Designing a minibinder for a Mesorhizobium response regulator

The target, a response regulator from Mesorhizobium: MRKPLALIVEDEPMIVVDIEASLKQAGFAVASEPSCVRARQILALVEPDVVILDVLLQDGVSSSVAEELVARNIPFVVYSATDIEDRGEAFKAGTFVEKPADDSVLVALASSMARHPRLANTLPSG

The starting minibinder, 63 residues long: SSRILRRAARGFEEALRRGDASALKRTYLEASDEMKREGAPDEEDDELRELFVRFAGALLESQ

In silico complex, binder last:
Amino acid sequence: MRKPLALIVEDEPMIVVDIEASLKQAGFAVASEPSCVRARQILALVEPDVVILDVLLQDGVSSSVAEELVARNIPFVVYSATDIEDRGEAFKAGTFVEKPADDSVLVALASSMARHPRLANTLPSG
Amino acid sequence: SSRILRRAARGFEEALRRGDASALKRTYLEASDEMKREGAPDEEDDELRELFVRFAGALLESQ
Repeated sequence: MRKPLALIVEDEPMIVVDIEASLKQAGFAVASEPSCVRARQILALVEPDVVILDVLLQDGVSSSVAEELVARNIPFVVYSATDIEDRGEAFKAGTFVEKPADDSVLVALASSMARHPRLANTLPSG
Repeated sequence: SSRILRRAARGFEEALRRGDASALKRTYLEASDEMKREGAPDEEDDELRELFVRFAGALLESQ
């Protein structure tokens, strides 16, 4: 019954609109921020159950956001058009998806990865 | 859905007007603690959290 919270960190408005709509349809509460600075600010206020994190944002590479997510054990998707090999170790803890991808891919990953406060722990066999 | 939620909403509005993220978070935590003391149902807690998230986003956009 309780909605998981997803945070989208992405500076392209049309990408945010599409992902947000799909996540809401899948039963998420959604927050979004367009920059590393703002992502760090909202993370000080809320604790999302999953994050969709772009690597290159208007204020630089989001490695500091990834580092915080790792430190707090918040699962995340790394959604990027760019190679992450030399961007920082923290991105390796995320699940990489290369842009462009269908929103359904991001939603499926977010749903499987999200920390579920009440109902995530059991699937009936059959 | 009650007195606690309406009071929290007014506090969120004031915090947003001032651009005061610390006040926003303090209002949320106080309302959340009050809901726990009164045994509020999970649905009310979800409503409070969703309202808080909306005001947090709005506050950051206004800066």

The site on the target spans a helix (R38, Q41, I42, A44, L45), strand residues (L5 and A29 to E33) and loop residues (M1, R2, K3, V46). It combines nonpolar surface with charged side chains and backbone available for hydrogen bonding. Every structure here is predicted, and every binding outcome is computed from those structures rather than measured.

Each round mutates the parent, meaning the best design so far. Residues belong to the binder unless marked as the target's.

1. Q: What does G57M, in helix 3, do to the starting design? A: The variant is predicted to bind far better. The start has no reliable placement on the target, whereas M57 now rests against target A31. Methionine probably supplies nonpolar surface that glycine lacks, and may also steady the helix. This variant becomes the parent.

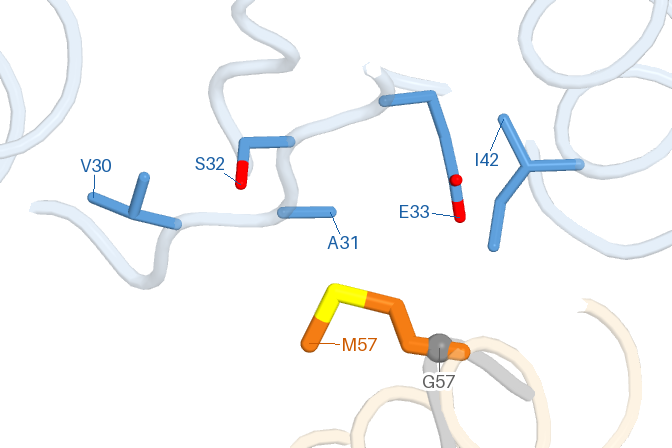
G57M near target A31, S32 and I42, with the old side chain gray, the new one orange and target residues blue. These views use one predicted model apiece and draw its polar contacts as dashes; only those that persist from model to model count as bonds in the text.

2. Q: How do D42Q, D45E, E50Y and A56I fare together in helix 3? A: They are predicted to diminish binding greatly. In the parent, D42 hydrogen-bonds to the backbone of target M1, D45 and E50 form salt bridges with target R2 and K3 respectively, and A56 grazes target I42 and L45. The variant cannot be placed with confidence, and no single mutation can be blamed. The parent stays.

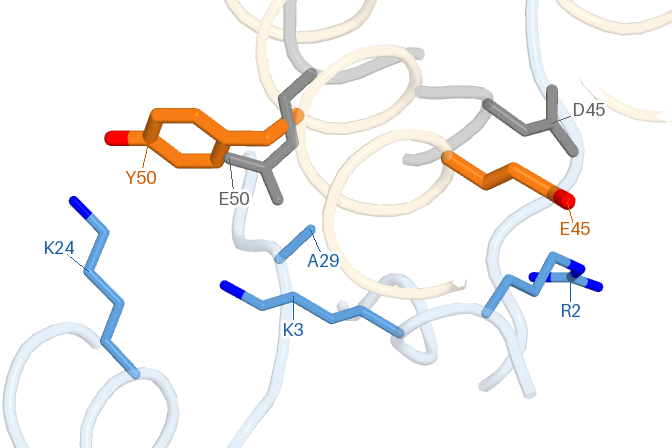
E50Y and D45E, with target R2, K3 and A29.

3. Q: What about A21F and K25L in helix 2, with D45W and E50R in helix 3? A: This design is predicted to bind much worse and is dropped. No dependable complex emerges. A21 only brushes target L45 in the parent, but K25 lies against it and hydrogen-bonds to the backbone of target A44. Leucine's side chain cannot make that bond, and the acids paired with target R2 and K3 are gone too. Any of these changes could contribute.

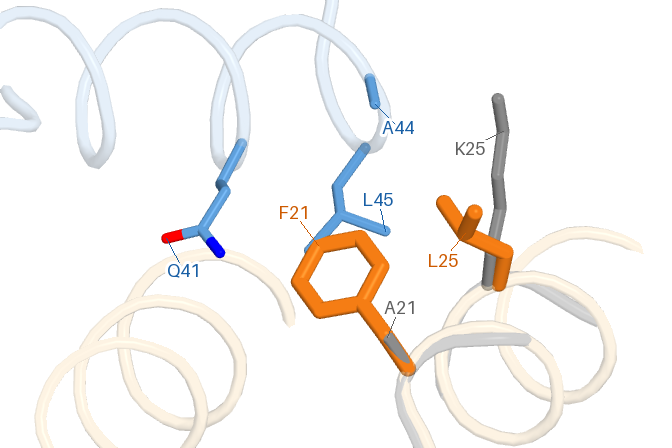
K25L and A21F laid onto the parent's pose, beside target Q41, A44 and L45.

4. Q: What happens with M57R? A: Predicted binding is far worse. R57 trades packing on target A31 for a hydrogen bond to the backbone of target S32 and a salt bridge with target E33, but sits near the like-charged target R38. Elsewhere, contacts shift, and E50 loses its salt bridge. Repulsion and lost packing may outweigh the new bonds, so M57 stays.

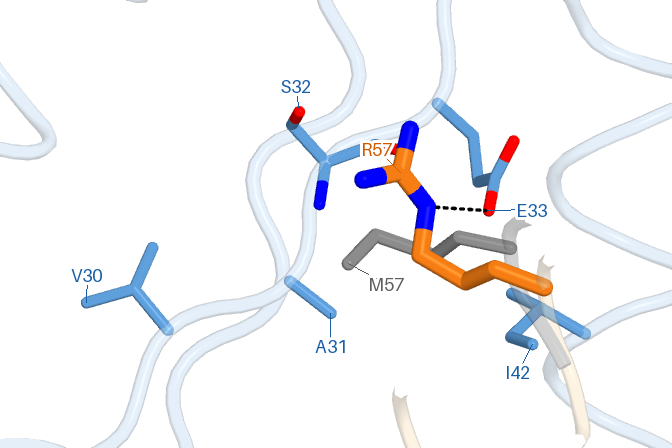
M57R, with target A31, S32 and E33.

5. Q: How does A56M fare alone? A: It is predicted to diminish binding sharply. Alanine only skims target I42 and L45, yet with methionine the binder has no convincing placement. There may be little room here, which would also fit A56I in round 2. A56 is retained.

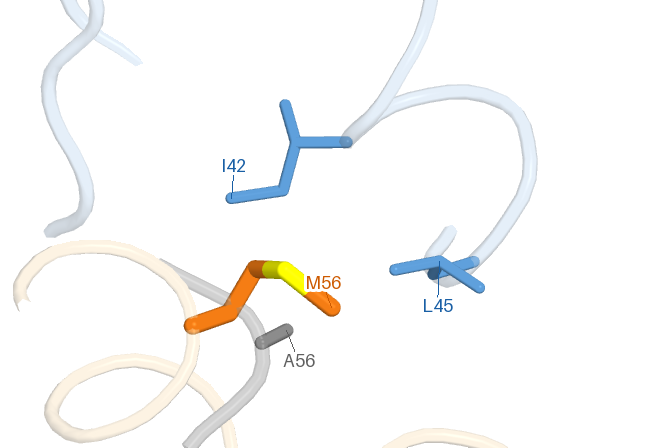
A56M beside target I42 and L45.

6. Q: What follows from D46W in helix 3? A: The variant is predicted to bind far worse. D46 nestles against target R2 and K3 and hydrogen-bonds to the latter's backbone, while tryptophan leaves the binding position uncertain. A small acid probably suits this positively charged segment better than a bulky ring does. The parent stands.

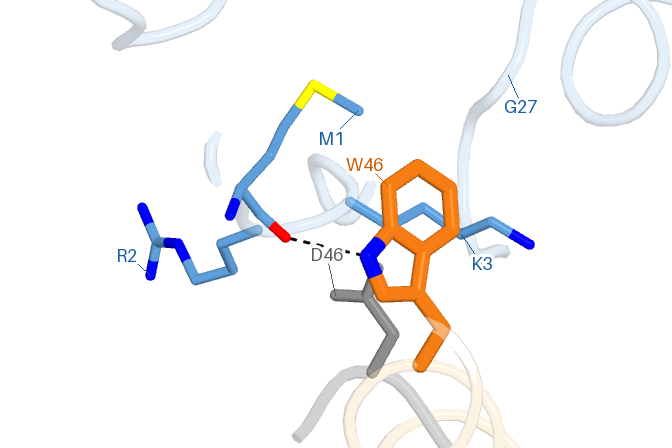
D46W, with target M1, R2 and K3.

7. Q: What is the effect of L60I, near the end of helix 3? A: It is predicted to boost binding. Leucine contacts target Q41 and I42, and isoleucine keeps both while adding target R38. The two side chains are the same size, so the branching of isoleucine presumably fits the target helix better. L60I joins G57M in the parent.

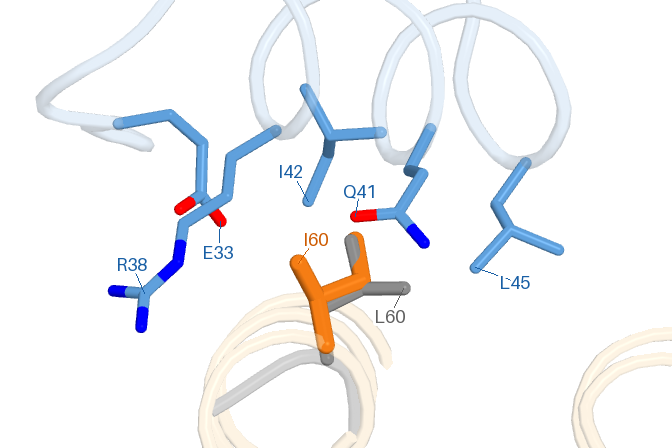
L60I beside target R38, Q41 and I42.

8. Q: What comes of S22P in helix 2, with F52Y, M57Q and E61A in helix 3? A: Predicted binding is about the same. Y52 adds a hydrogen bond to the backbone of target L45, and Q57 replaces methionine's packing with hydrogen bonds to target E33 and the backbone of target S32. Position 22 has no lasting contact either way, A61 nearly lets go of target R38, and E50 loses its hold on target K3 and A29. Gains and losses may cancel. None of the mutations is kept.

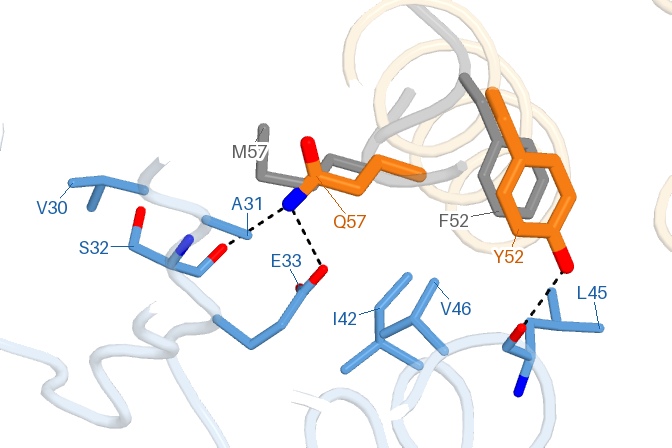
M57Q and F52Y, with target S32, E33, L45 and V46.

9. Q: What does S32L do in the binder's helix 2? A: It leaves predicted binding essentially unchanged. Neither side chain makes a consistent contact with the target, which probably explains the tolerance. The parent keeps its serine.

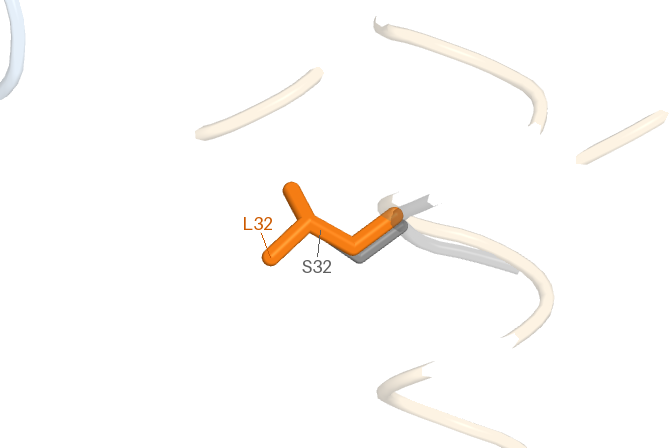
The binder's S32L, with no target residue close enough to draw.

10. Q: And D45A? A: The variant is predicted to bind about as well as the parent, which stays. Although D45 pairs with target R2 in an earlier parent, it has no stable partner in this one, and neither does alanine. That salt bridge appears dispensable.

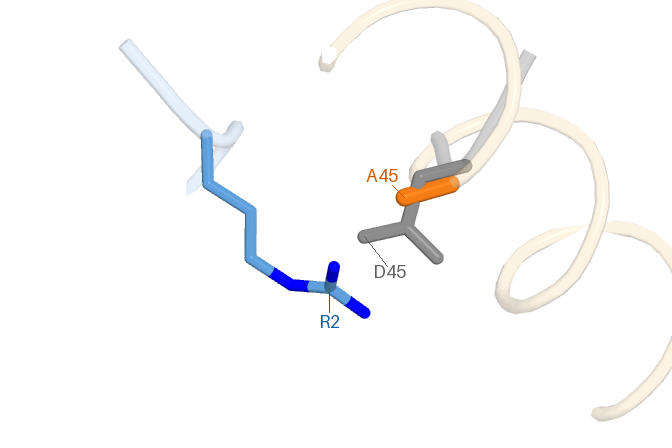
D45A, with target R2.

11. Q: How does R49Y, in helix 3, compare with the parent? A: It is predicted to bind much worse. Arginine's hydrogen bond to the backbone of target K3 gives way to tyrosine packing against target R2 and L5. A56 and I60 gain contact with target L45, but E50 slips off target A29 and M57 off target S32. The rigid ring may shift the helix unfavorably. R49Y is discarded.

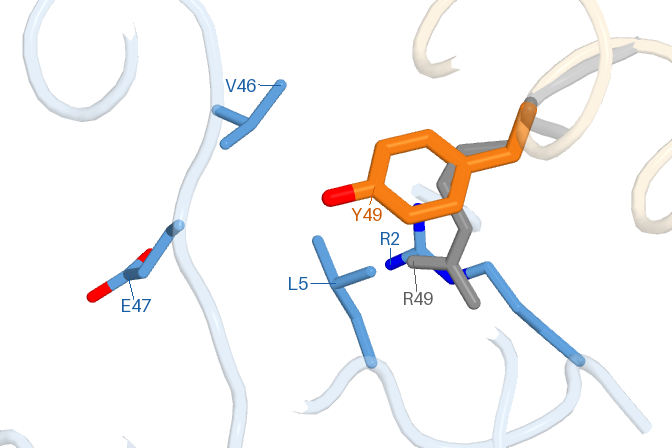
R49Y near target R2 and L5, with the parent laid onto the new pose.

12. Q: What does the charge reversal R3E do in helix 1? A: Predicted binding hardly moves. Neither residue engages the target steadily, so charge here seems to matter little. The mutation is not carried forward.

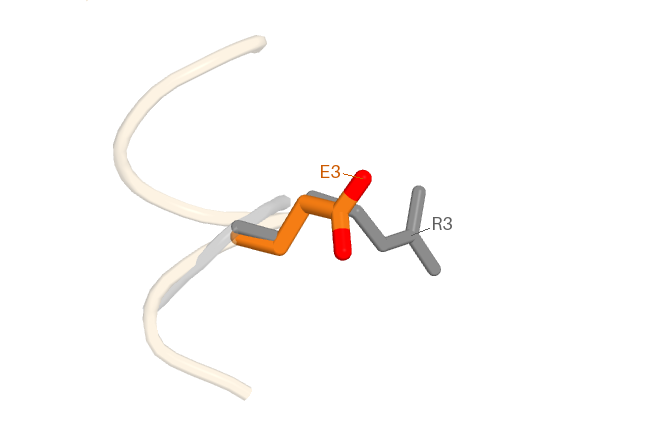
R3E, with no target residue near enough to show.

13. Q: How do A21R, E50K, F52M and E61N act together? A: The set is predicted to diminish binding greatly. R21 reaches target Q41, M52 still lies against target L45 and V46, and N61 hydrogen-bonds to target R38. K50, however, loses glutamate's salt bridge with target K3 and its packing on target A29. Putting a positive charge near a lysine is a plausible cause, though this round does not isolate it. The parent is unchanged.

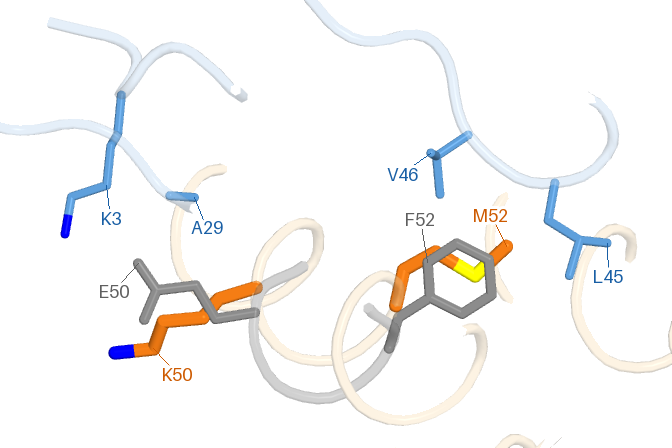
F52M and E50K, with target K3, A29, L45 and V46.

14. Q: What results from V53A in helix 3? A: This variant is predicted to bind far worse. Valine sits against target A31, whereas alanine meets target L5 instead. R49 gains polar contacts with target E47 and D49, but these apparently cannot make up for less nonpolar bulk over the strands. V53 stays.

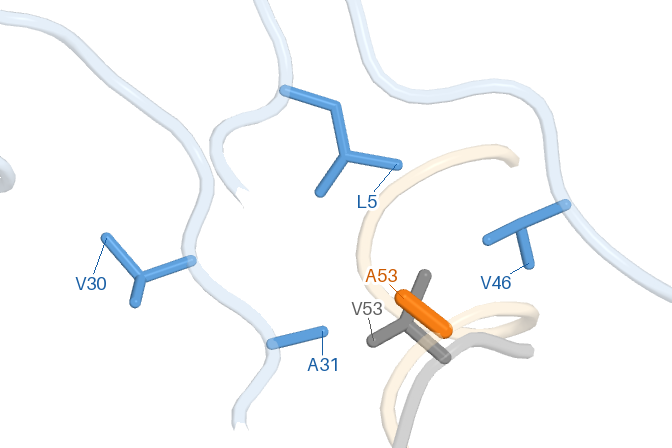
V53A, with target L5 and A31.

15. Q: What about the charge reversal E61K? A: Predicted binding stays roughly level. Both side chains lean on target R38, and glutamate has no salt bridge there to lose, so the contact seems insensitive to charge. The parent keeps E61.

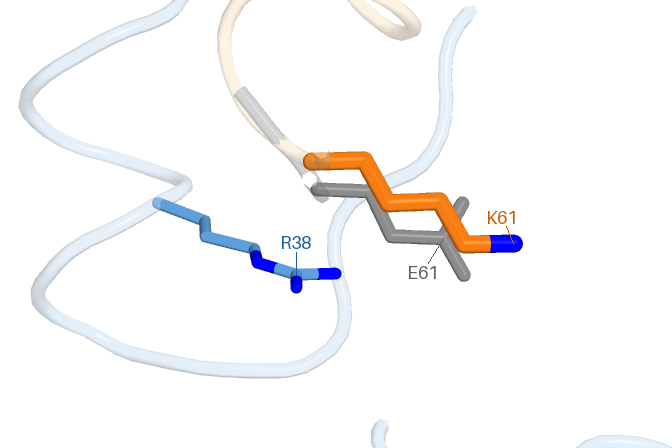
E61K beside target R38.

16. Q: How does the combination D46N, E50D, I60V and E61I fare? A: It is predicted to bind much worse and is set aside. N46 and V60 keep their predecessors' target partners, while I61 only grazes target R38. The shorter D50 scarcely reaches target K3 and A29 and loses the salt bridge. Length may matter as well as charge at position 50, but the other mutations could share the blame.

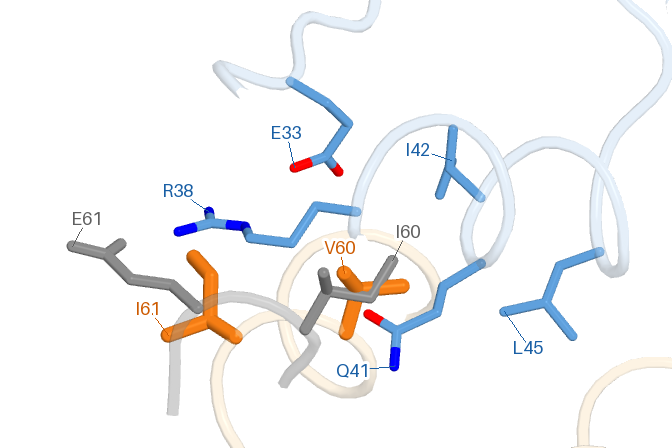
I60V and E61I, with target R38, Q41 and I42.

17. Q: What do D45A, R49M, F52Y and E61A do together? A: They are predicted to boost binding. M49 gives up the hydrogen bond to the backbone of target K3 and settles against target A29. Y52 retains packing on target L45 and V46 and adds a hydrogen bond to the former's backbone, while E50 gains packing on target K3. A45 has no steady partner, and A61 only brushes target R38. M49 and Y52 are plausible contributors, though neither is tested alone. All four mutations are kept.

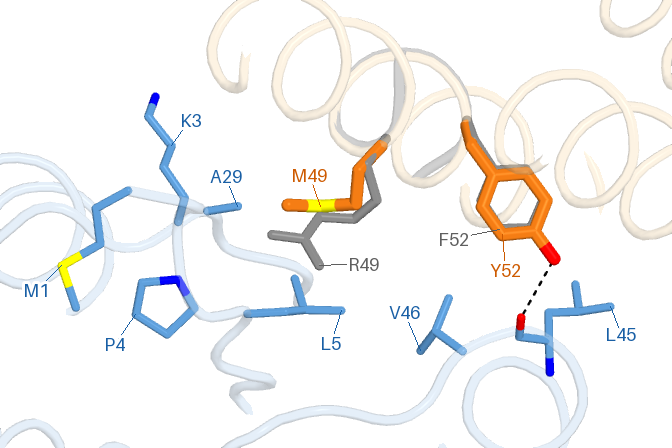
R49M and F52Y, with target K3, A29, L45 and V46.

The best design overall comes from round 17 and carries D45A, R49M, F52Y, G57M, L60I and E61A. It has a confidently modelled interface and is predicted to bind far better than the start.

Its sequence: SSRILRRAARGFEEALRRGDASALKRTYLEASDEMKREGAPDEEADELMELYVRFAMALIASQ

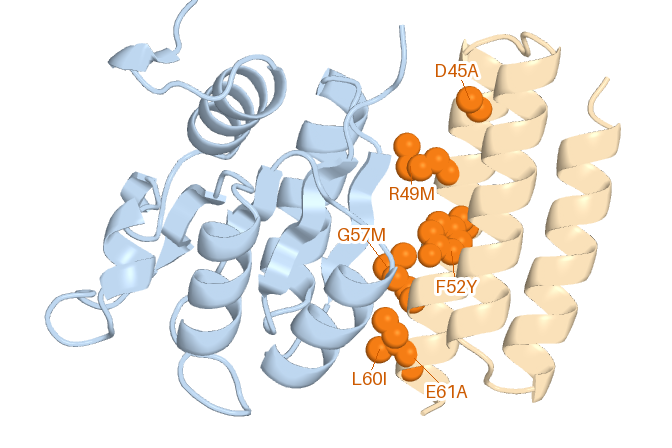
The final complex, with the target pale blue, the binder pale orange and side chains that differ from the start as orange spheres.

What does this target want from a binder? The predictions favor a largely nonpolar face on helix 3. Single mutations support methionine at 57 and valine at 53 over target A31, isoleucine at 60 against the target helix, and a small alanine at 56. Flexible methionine at 49 and hydrogen-bonding tyrosine at 52 are favored as part of a combination.

Around that face, the predictions favor keeping D42, D46 and the longer acid E50 beside target M1, R2 and K3, and K25 by the backbone of target A44. Of these, only D46 is tested alone, and round 8 suggests that losing the E50 salt bridge can be offset. Binder positions 3, 32, 45 and 61 tolerate the single mutations tried. The predictions argue against bulky rings at 46 or 49, a larger residue at 56, a smaller one at 53, and glycine or arginine at 57.